Designing a minibinder for a PDZ domain of NHE-RF1

The target is a PDZ domain of rat Na(+)/H(+) exchange regulatory cofactor NHE-RF1. Its site comprises an exposed strand edge, a neighbouring helix and the loops around them.

Target sequence: LCTMKKGPNGYGFNLHSDKSKPGQFIRAVDPDSPAEASGLRAQDRIVEVNGVCMEGKQHGDVVSAIKAGGDEAKLLVVDKE

Starting minibinder, 89 residues: SNGLDVRPRIEVDGGETYITLRYYDAESGKMLVPVSFSVRELYRNNRARILRHYRAGTMRRLVEEWFGEYLPPSDYQMIVDALEEEIAQ

Folding the sequences together gives this model.
Amino acid sequence: LCTMKKGPNGYGFNLHSDKSKPGQFIRAVDPDSPAEASGLRAQDRIVEVNGVCMEGKQHGDVVSAIKAGGDEAKLLVVDKE
Amino acid sequence: SNGLDVRPRIEVDGGETYITLRYYDAESGKMLVPVSFSVRELYRNNRARILRHYRAGTMRRLVEEWFGEYLPPSDYQMIVDALEEEIAQ
Repeated sequence: LCTMKKGPNGYGFNLHSDKSKPGQFIRAVDPDSPAEASGLRAQDRIVEVNGVCMEGKQHGDVVSAIKAGGDEAKLLVVDKE
Repeated sequence: SNGLDVRPRIEVDGGETYITLRYYDAESGKMLVPVSFSVRELYRNNRARILRHYRAGTMRRLVEEWFGEYLPPSDYQMIVDALEEEIAQ
């Protein structure tokens, strides 16, 4: 579980998505960012955002869930398999 | 919709072309998260569907379906152009 607070430039991570593969993955984590401090790593797959399951969801749903958490995001992630 | 502002961009990183959708909170103007799609992966993983739309002249419909209706038409064409460049290779 990775908990992070939004800075002026966001959380400092970028998502990777594809239309034929399920799920959204962390593409990159900015150095010295809230995302890095939370332990988020590139290639992690997002399972939950703020307690809401993201399995089978599209990228827009993941973004909306992040927005719904206000200035804090809690991402449950797993290593890529 | 729902308080999101989307600003698409075509990026090249490490020799790979990405369609990156930059999501902002429309009320605060603050960045939420960028979401990237590798053009090569999109084509590789969806080749038959992409080629069907290319041949039919309906690539904009495919892009609208994939990336949503909040993008202006010029932004859809940016994405169509990136996909068609990949087909040409």

The binder's third strand pairs with the target's strand through backbone hydrogen bonds from Pro34 and Ser36, while Val33 and Val35 rest against target Leu15. Here and below, residues belong to the binder unless marked as the target's. All structures and binding effects are computed, not measured. Each candidate is built from, and compared with, the current lead, initially the starting design.

The first candidate has tyrosine in place of Trp66 and tryptophan in place of Phe67, in the second helix. The predicted effect is neutral, and neither swap is kept. Both new rings still lie against target Lys19, and the backbone hydrogen bond from position 66 survives, suggesting that other aromatics can serve here.

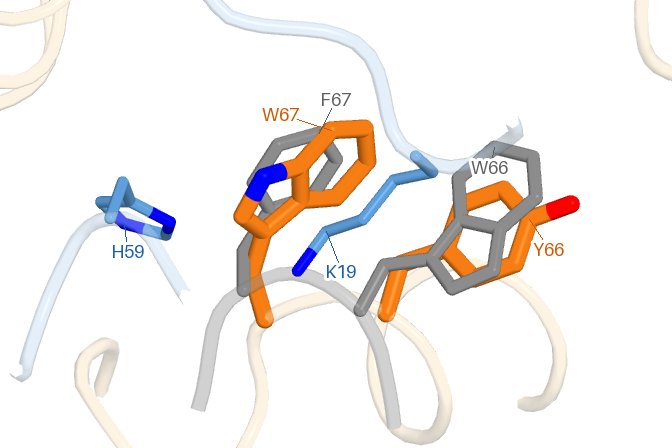
Tyrosine at 66 and tryptophan at 67 (orange), with the old side chains (gray) and target Lys19 and His59 (blue). In every panel, a dashed line is a polar contact in that particular model; the text counts only contacts that most of the models share.

With leucine in place of Ser38 in the third strand and alanine in place of Asn46 in the first helix, the design is expected to be a stronger binder and becomes the current lead. Both positions only graze the target, before and after. However, Glu41 and Leu42 now pack against target Asp18, and Asn45 against target Lys21. Alanine favours helices and may help this one settle, though neither swap is tested alone.

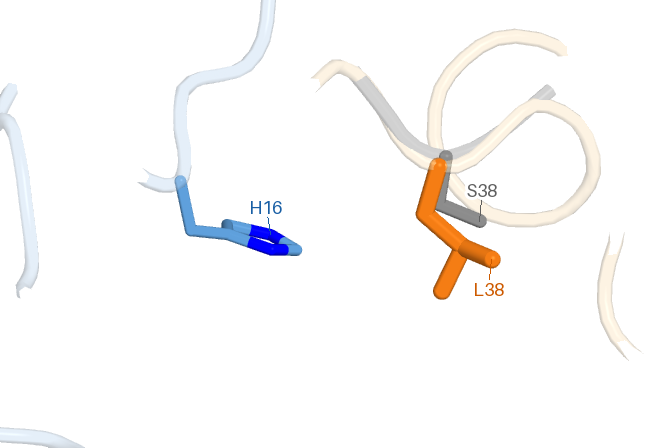
Leucine in place of Ser38, near target His16.

Proline in place of Asn2 and aspartate in place of Ser28, both in loops, give a candidate that is superior by the score and takes over as the current lead. Position 2 still makes no lasting contact. Asp28, unlike the serine, forms a salt bridge with target Lys6, despite lying near target Asp71, and Asp25 gains bridges to target Lys6 and Lys67. Matching these lysines with acids plausibly explains the gain.

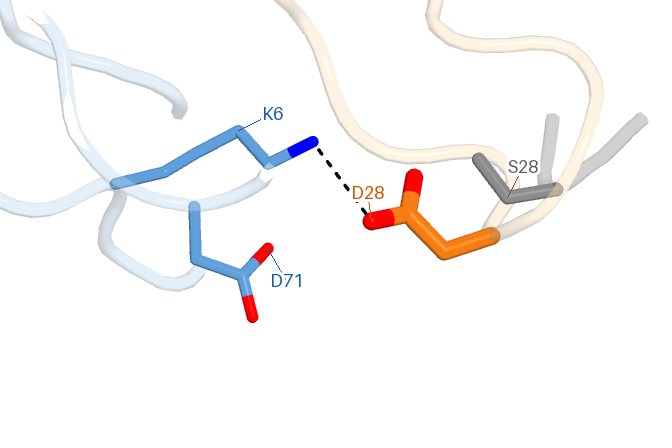
Aspartate in place of Ser28, with target Lys6 and Asp71.

Next come phenylalanine in place of Tyr23, in the second strand, and phenylalanine in place of Trp66. The predicted effect is strongly negative. Position 66 keeps its contacts, and Phe23 still touches target His59 and Val63, but lacks the hydroxyl that hydrogen-bonds to that histidine. This loss may contribute, as may the broken bridges from Asp25 to target Lys6 and from Glu27 to target Lys67.

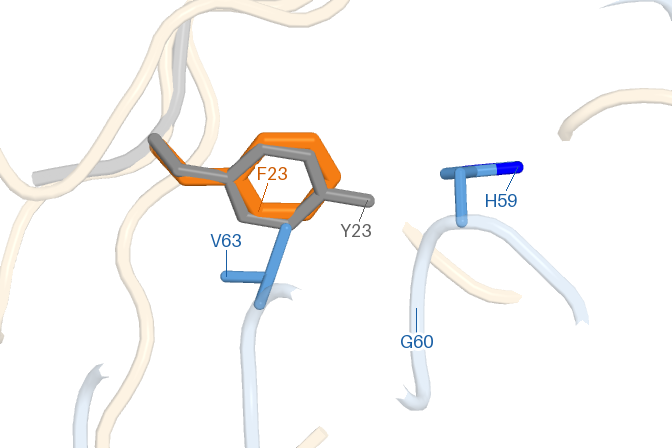
Phenylalanine in place of Tyr23, with target His59, Gly60 and Val63.

A candidate with tyrosine in place of Leu32, in the third strand, and leucine in place of Asn45, in the first helix, is expected to be a much weaker binder. In the current lead, Leu32 lies against target Lys6 and Lys67, and Asn45 hydrogen-bonds to target Asp18, which a leucine side chain cannot do. The candidate has no reliable modelled placement, so its contacts are unknown.

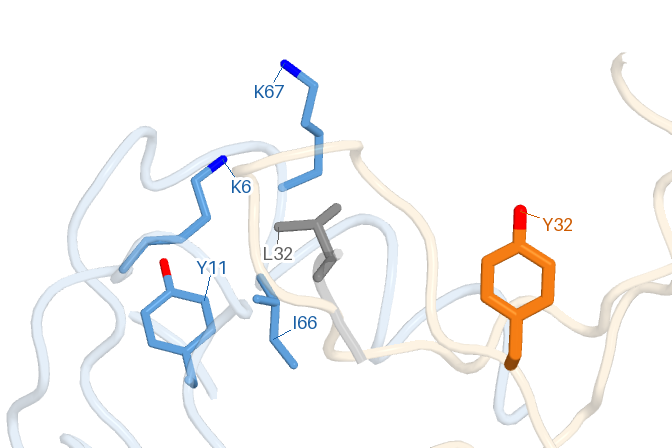
Tyrosine in place of Leu32, overlaid on the lead's pose near target Lys6 and Lys67.

Histidine in place of Tyr23, again with tyrosine in place of Leu32, is far inferior by the score. No dependable complex emerges. The shorter histidine may fail to reach target His59, or the bulkier ring at 32 may fit poorly beside the target's lysines.

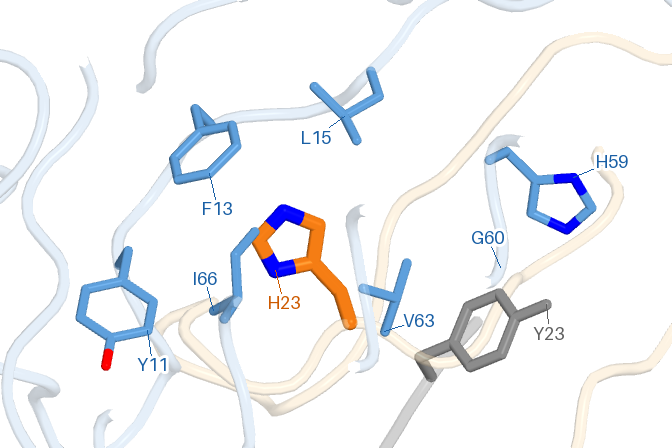
Histidine in place of Tyr23, overlaid on the lead's pose near target His59 and Val63.

For glutamate in place of Tyr18, in the second strand, and phenylalanine in place of Glu41, in the first helix, the predicted effect is sharply negative. The swaps remove a ring that rests on target Arg27 and a carboxylate that hydrogen-bonds to target His16. Either could matter, but the new arrangement is uncertain.

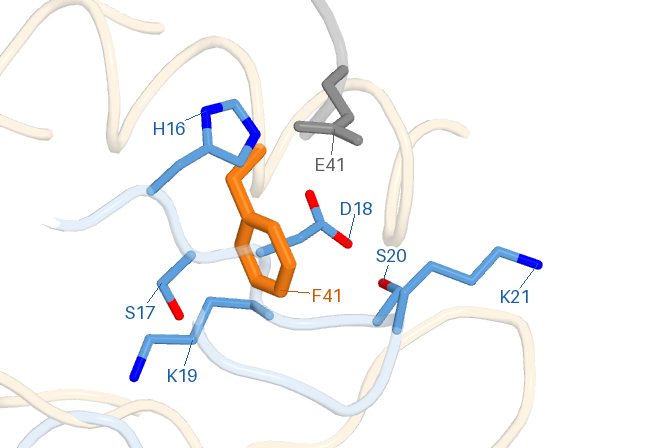
Phenylalanine in place of Glu41, overlaid on the lead's pose near target His16 and Asp18.

Glutamate in place of Val33 and tyrosine in place of Phe37, both in the third strand, are expected to give a far weaker binder. Val33 normally sits against target Phe13, Leu15 and Val63, a hydrophobic patch where burying a charge should be costly. Phe37 fits against target Ser17, Asp18, Lys19 and His59, perhaps leaving no room for a hydroxyl. Without a trustworthy structure, both explanations remain inferences.

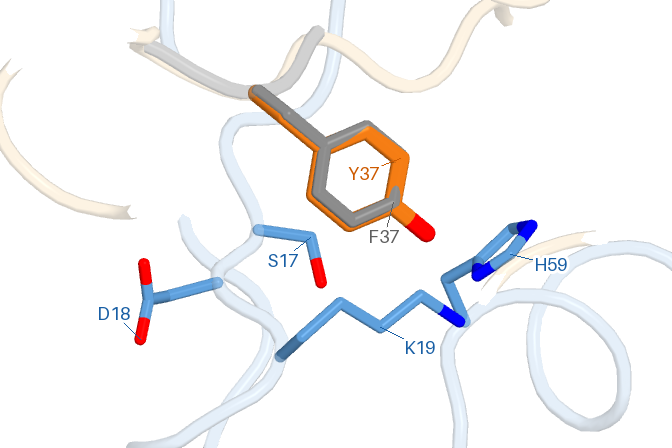
Tyrosine in place of Phe37, overlaid on the lead's pose near target Ser17 and His59.

The candidate with proline in place of Asp25, in the second strand, and valine in place of Leu32 is greatly inferior by the score. It cannot be placed reliably. Proline removes the charge that pairs with target Lys6 and Lys67 and may distort the strand, while valine has less reach toward those lysines.

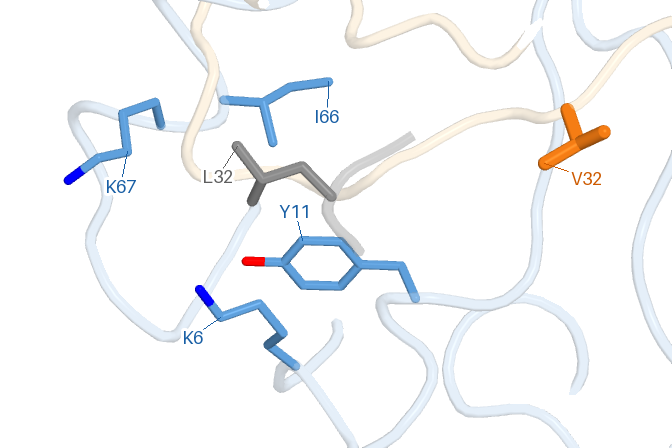
Valine in place of Leu32, overlaid on the lead's pose near target Lys6 and Lys67.

Phenylalanine in place of Tyr23 returns, now with arginine in place of the loop residue Lys30. The predicted effect is negative. Position 30 trades contact with target Pro8 for a salt bridge to target Asp71, but brings its positive charge against target Lys6. The hydrogen bond to target His59 is again missing, which supports a role for the tyrosine hydroxyl without isolating it.

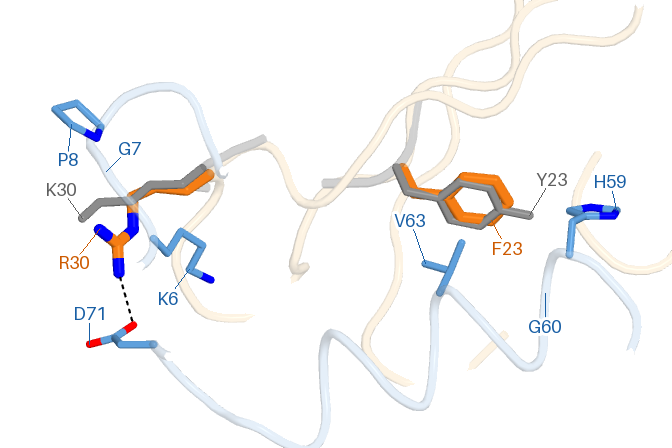
Arginine at 30 and phenylalanine at 23, with target Lys6, Pro8, His59 and Asp71.

In the second helix, serine in place of Phe67 and arginine in place of Tyr70 make a candidate that is far inferior by the score. Position 67 loses its packing with target Lys19, and position 70 leaves target His59 and Gly60. Phe37 and Leu42 also part from that lysine, so the two rings may support the surrounding interface.

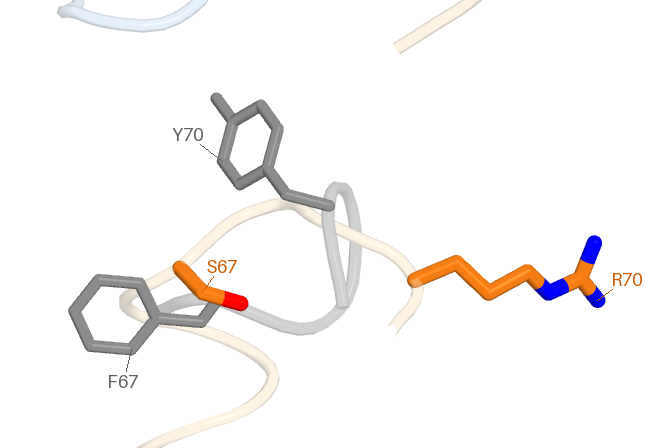
Serine at 67 and arginine at 70, with the old binder overlaid on the new pose.

With glutamate in place of the loop residue Gly3 and glutamine in place of Phe37, the design is expected to be a much weaker binder. Its position on the target is unresolved. Gly3 only brushes target Lys67, so exchanging the well-packed ring at 37 for a flexible polar chain seems the likelier cause.

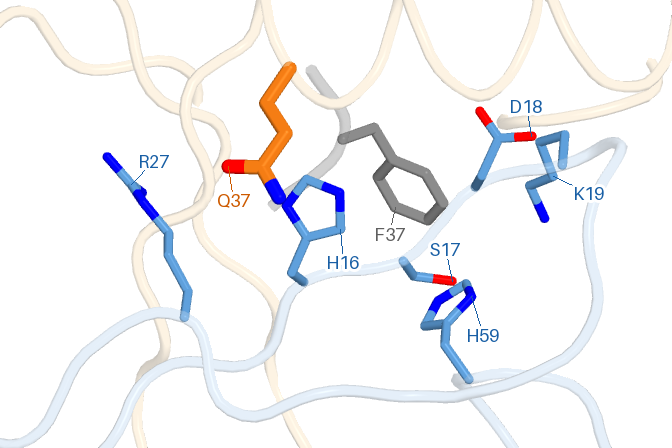
Glutamine in place of Phe37, overlaid on the lead's pose near target Lys19 and His59.

Glutamate in place of Lys30 and isoleucine in place of Val35, in the third strand, have a large negative predicted effect. In the current lead, Lys30 touches target Pro8, and Val35 meets target Leu15 and His59. Isoleucine might crowd that space, but no convincing complex is available to explain the result.

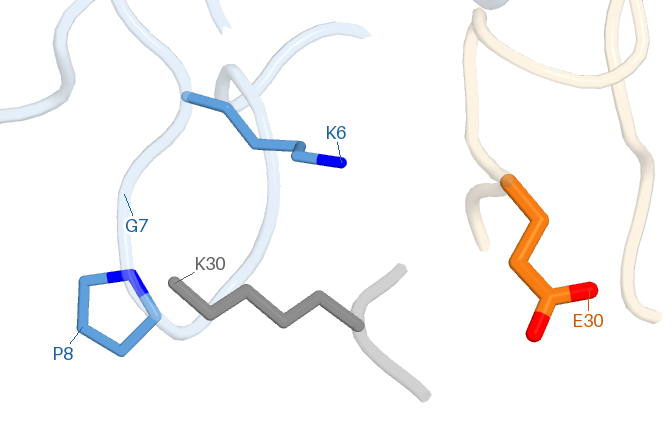
Glutamate in place of Lys30, overlaid on the lead's pose near target Lys6 and Pro8.

Another candidate carries tryptophan in place of Asp25 and histidine in place of Glu41. By the score it is far inferior, and its placement is doubtful. Losing one acid that pairs with the target's lysines and another that hydrogen-bonds to target His16 is a plausible cause.

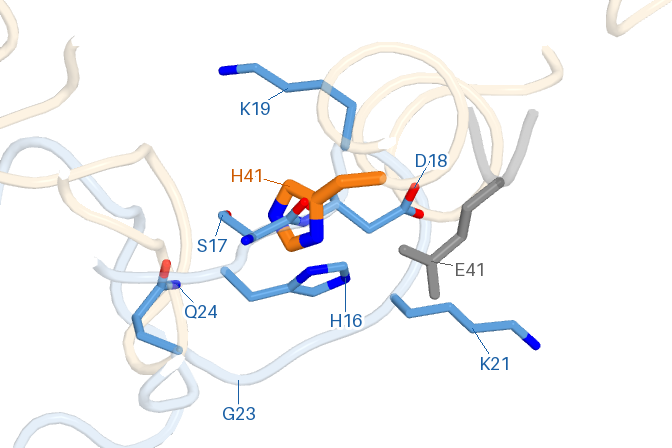
Histidine in place of Glu41, overlaid on the lead's pose near target His16 and Asp18.

When arginine stands in place of the loop residue Glu27 and serine in place of Asn45, the predicted effect is strongly negative. Position 27 and Asp25 both lose their bridges to target Lys67, consistent with repulsion by the arginine. The short serine gives up the hydrogen bonds to target Asp18 and Ser20. A new bridge from Glu41 to target Lys21 apparently does not compensate.

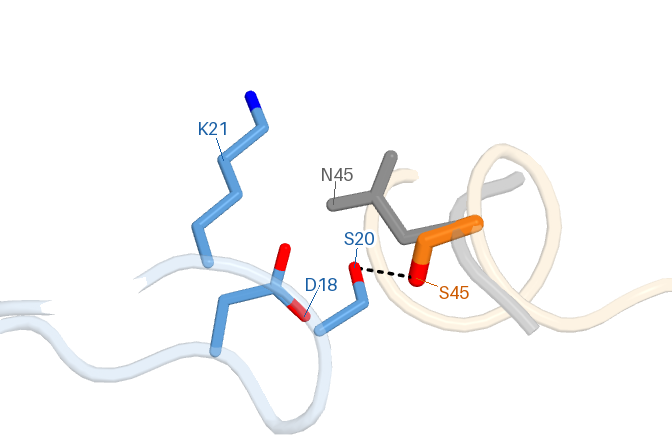
Serine in place of Asn45, with target Asp18, Ser20 and Lys21.

Tyrosine in place of the loop residue Met31, with histidine in place of Glu41, is expected to give a much weaker binder. Either residue at 31 merely skims the target. His41 loses the hydrogen bond to target His16, and Asp25 and Asp28 lose their bridges to target Lys6. These losses seem to outweigh any relief from removing an acid beside target Asp18.

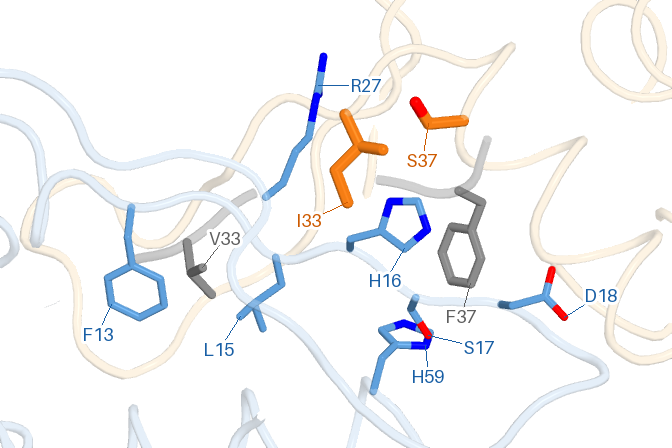
Serine at 37 and isoleucine at 33, overlaid on the lead's pose near target Phe13, Leu15 and His59.

Correction of order: the candidate with isoleucine in place of Val33 and serine in place of Phe37 is tried just before the one changing Met31, from the same lead, and is far inferior by the score. It has no settled placement. Serine cannot fill the ring's space beside target His59, and isoleucine may crowd target Phe13 and Leu15.

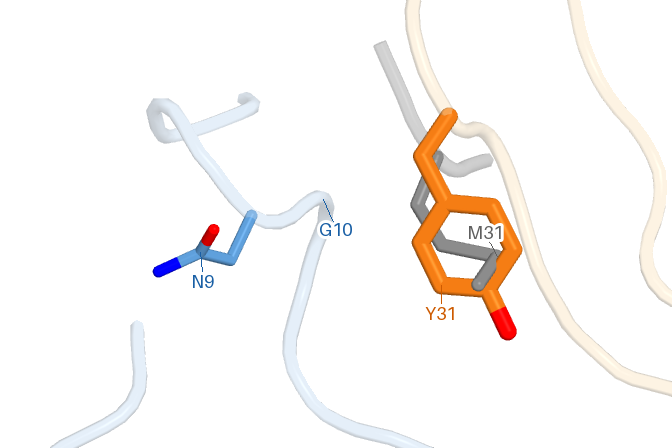
Tyrosine in place of Met31, with target Asn9 and Gly10.

For threonine in place of Asp25 and proline in place of Glu41, the predicted effect is heavily negative. No credible complex is obtained. Threonine cannot form salt bridges with target Lys6 and Lys67, while proline removes the partner of target His16 and may disturb the first helix.

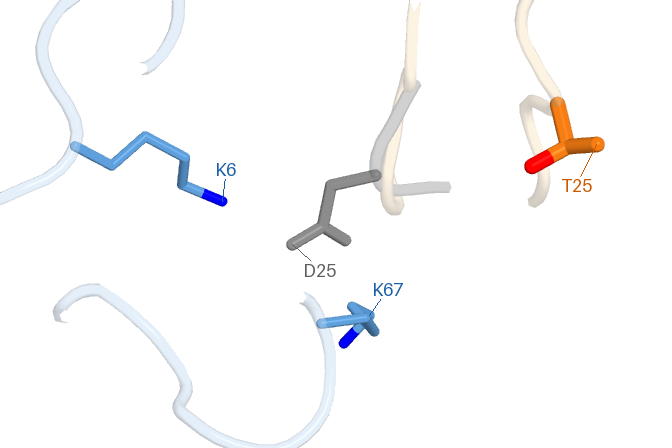
Threonine in place of Asp25, overlaid on the lead's pose near target Lys6 and Lys67.

The best design overall is the third candidate, carrying Pro2, Asp28, Leu38 and Ala46. It is expected to be a much stronger binder than the starting design, and its interface is predicted with confidence.

Final sequence: SPGLDVRPRIEVDGGETYITLRYYDAEDGKMLVPVSFLVRELYRNARARILRHYRAGTMRRLVEEWFGEYLPPSDYQMIVDALEEEIAQ

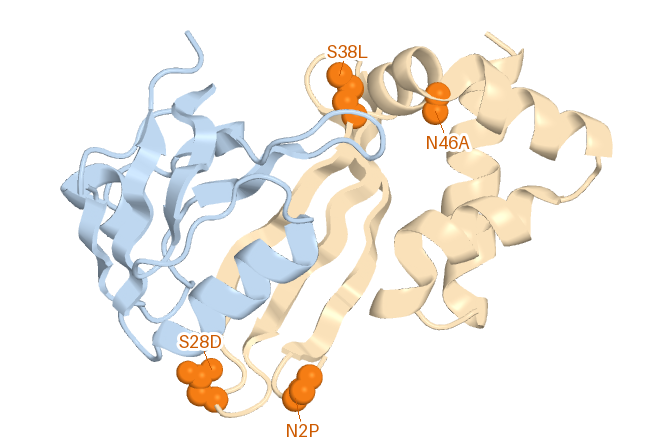
The final complex, with the target pale blue, the binder pale orange and the changed side chains as orange spheres.

The predictions favour a binder strand paired with target Leu15 and Ser17, carrying compact hydrophobic side chains at 33 and 35, leucine at 32 and phenylalanine at 37. Around it, they favour tyrosine at 23 for target His59, hydrogen-bonding side chains at 41 and 45 for target His16 and Asp18, and aromatics at 66, 67 and 70 against target Lys19 and His59. Acids at 25, 27 and 28 complement target Lys6 and Lys67, as those at 11 and 13 complement target Arg27. Because the swaps come in pairs, each preference is tentative. Together they argue against putting charge into the hydrophobic patch, trading packed rings for polar chains, removing these hydrogen bonds, or setting positive charges beside the target's lysines.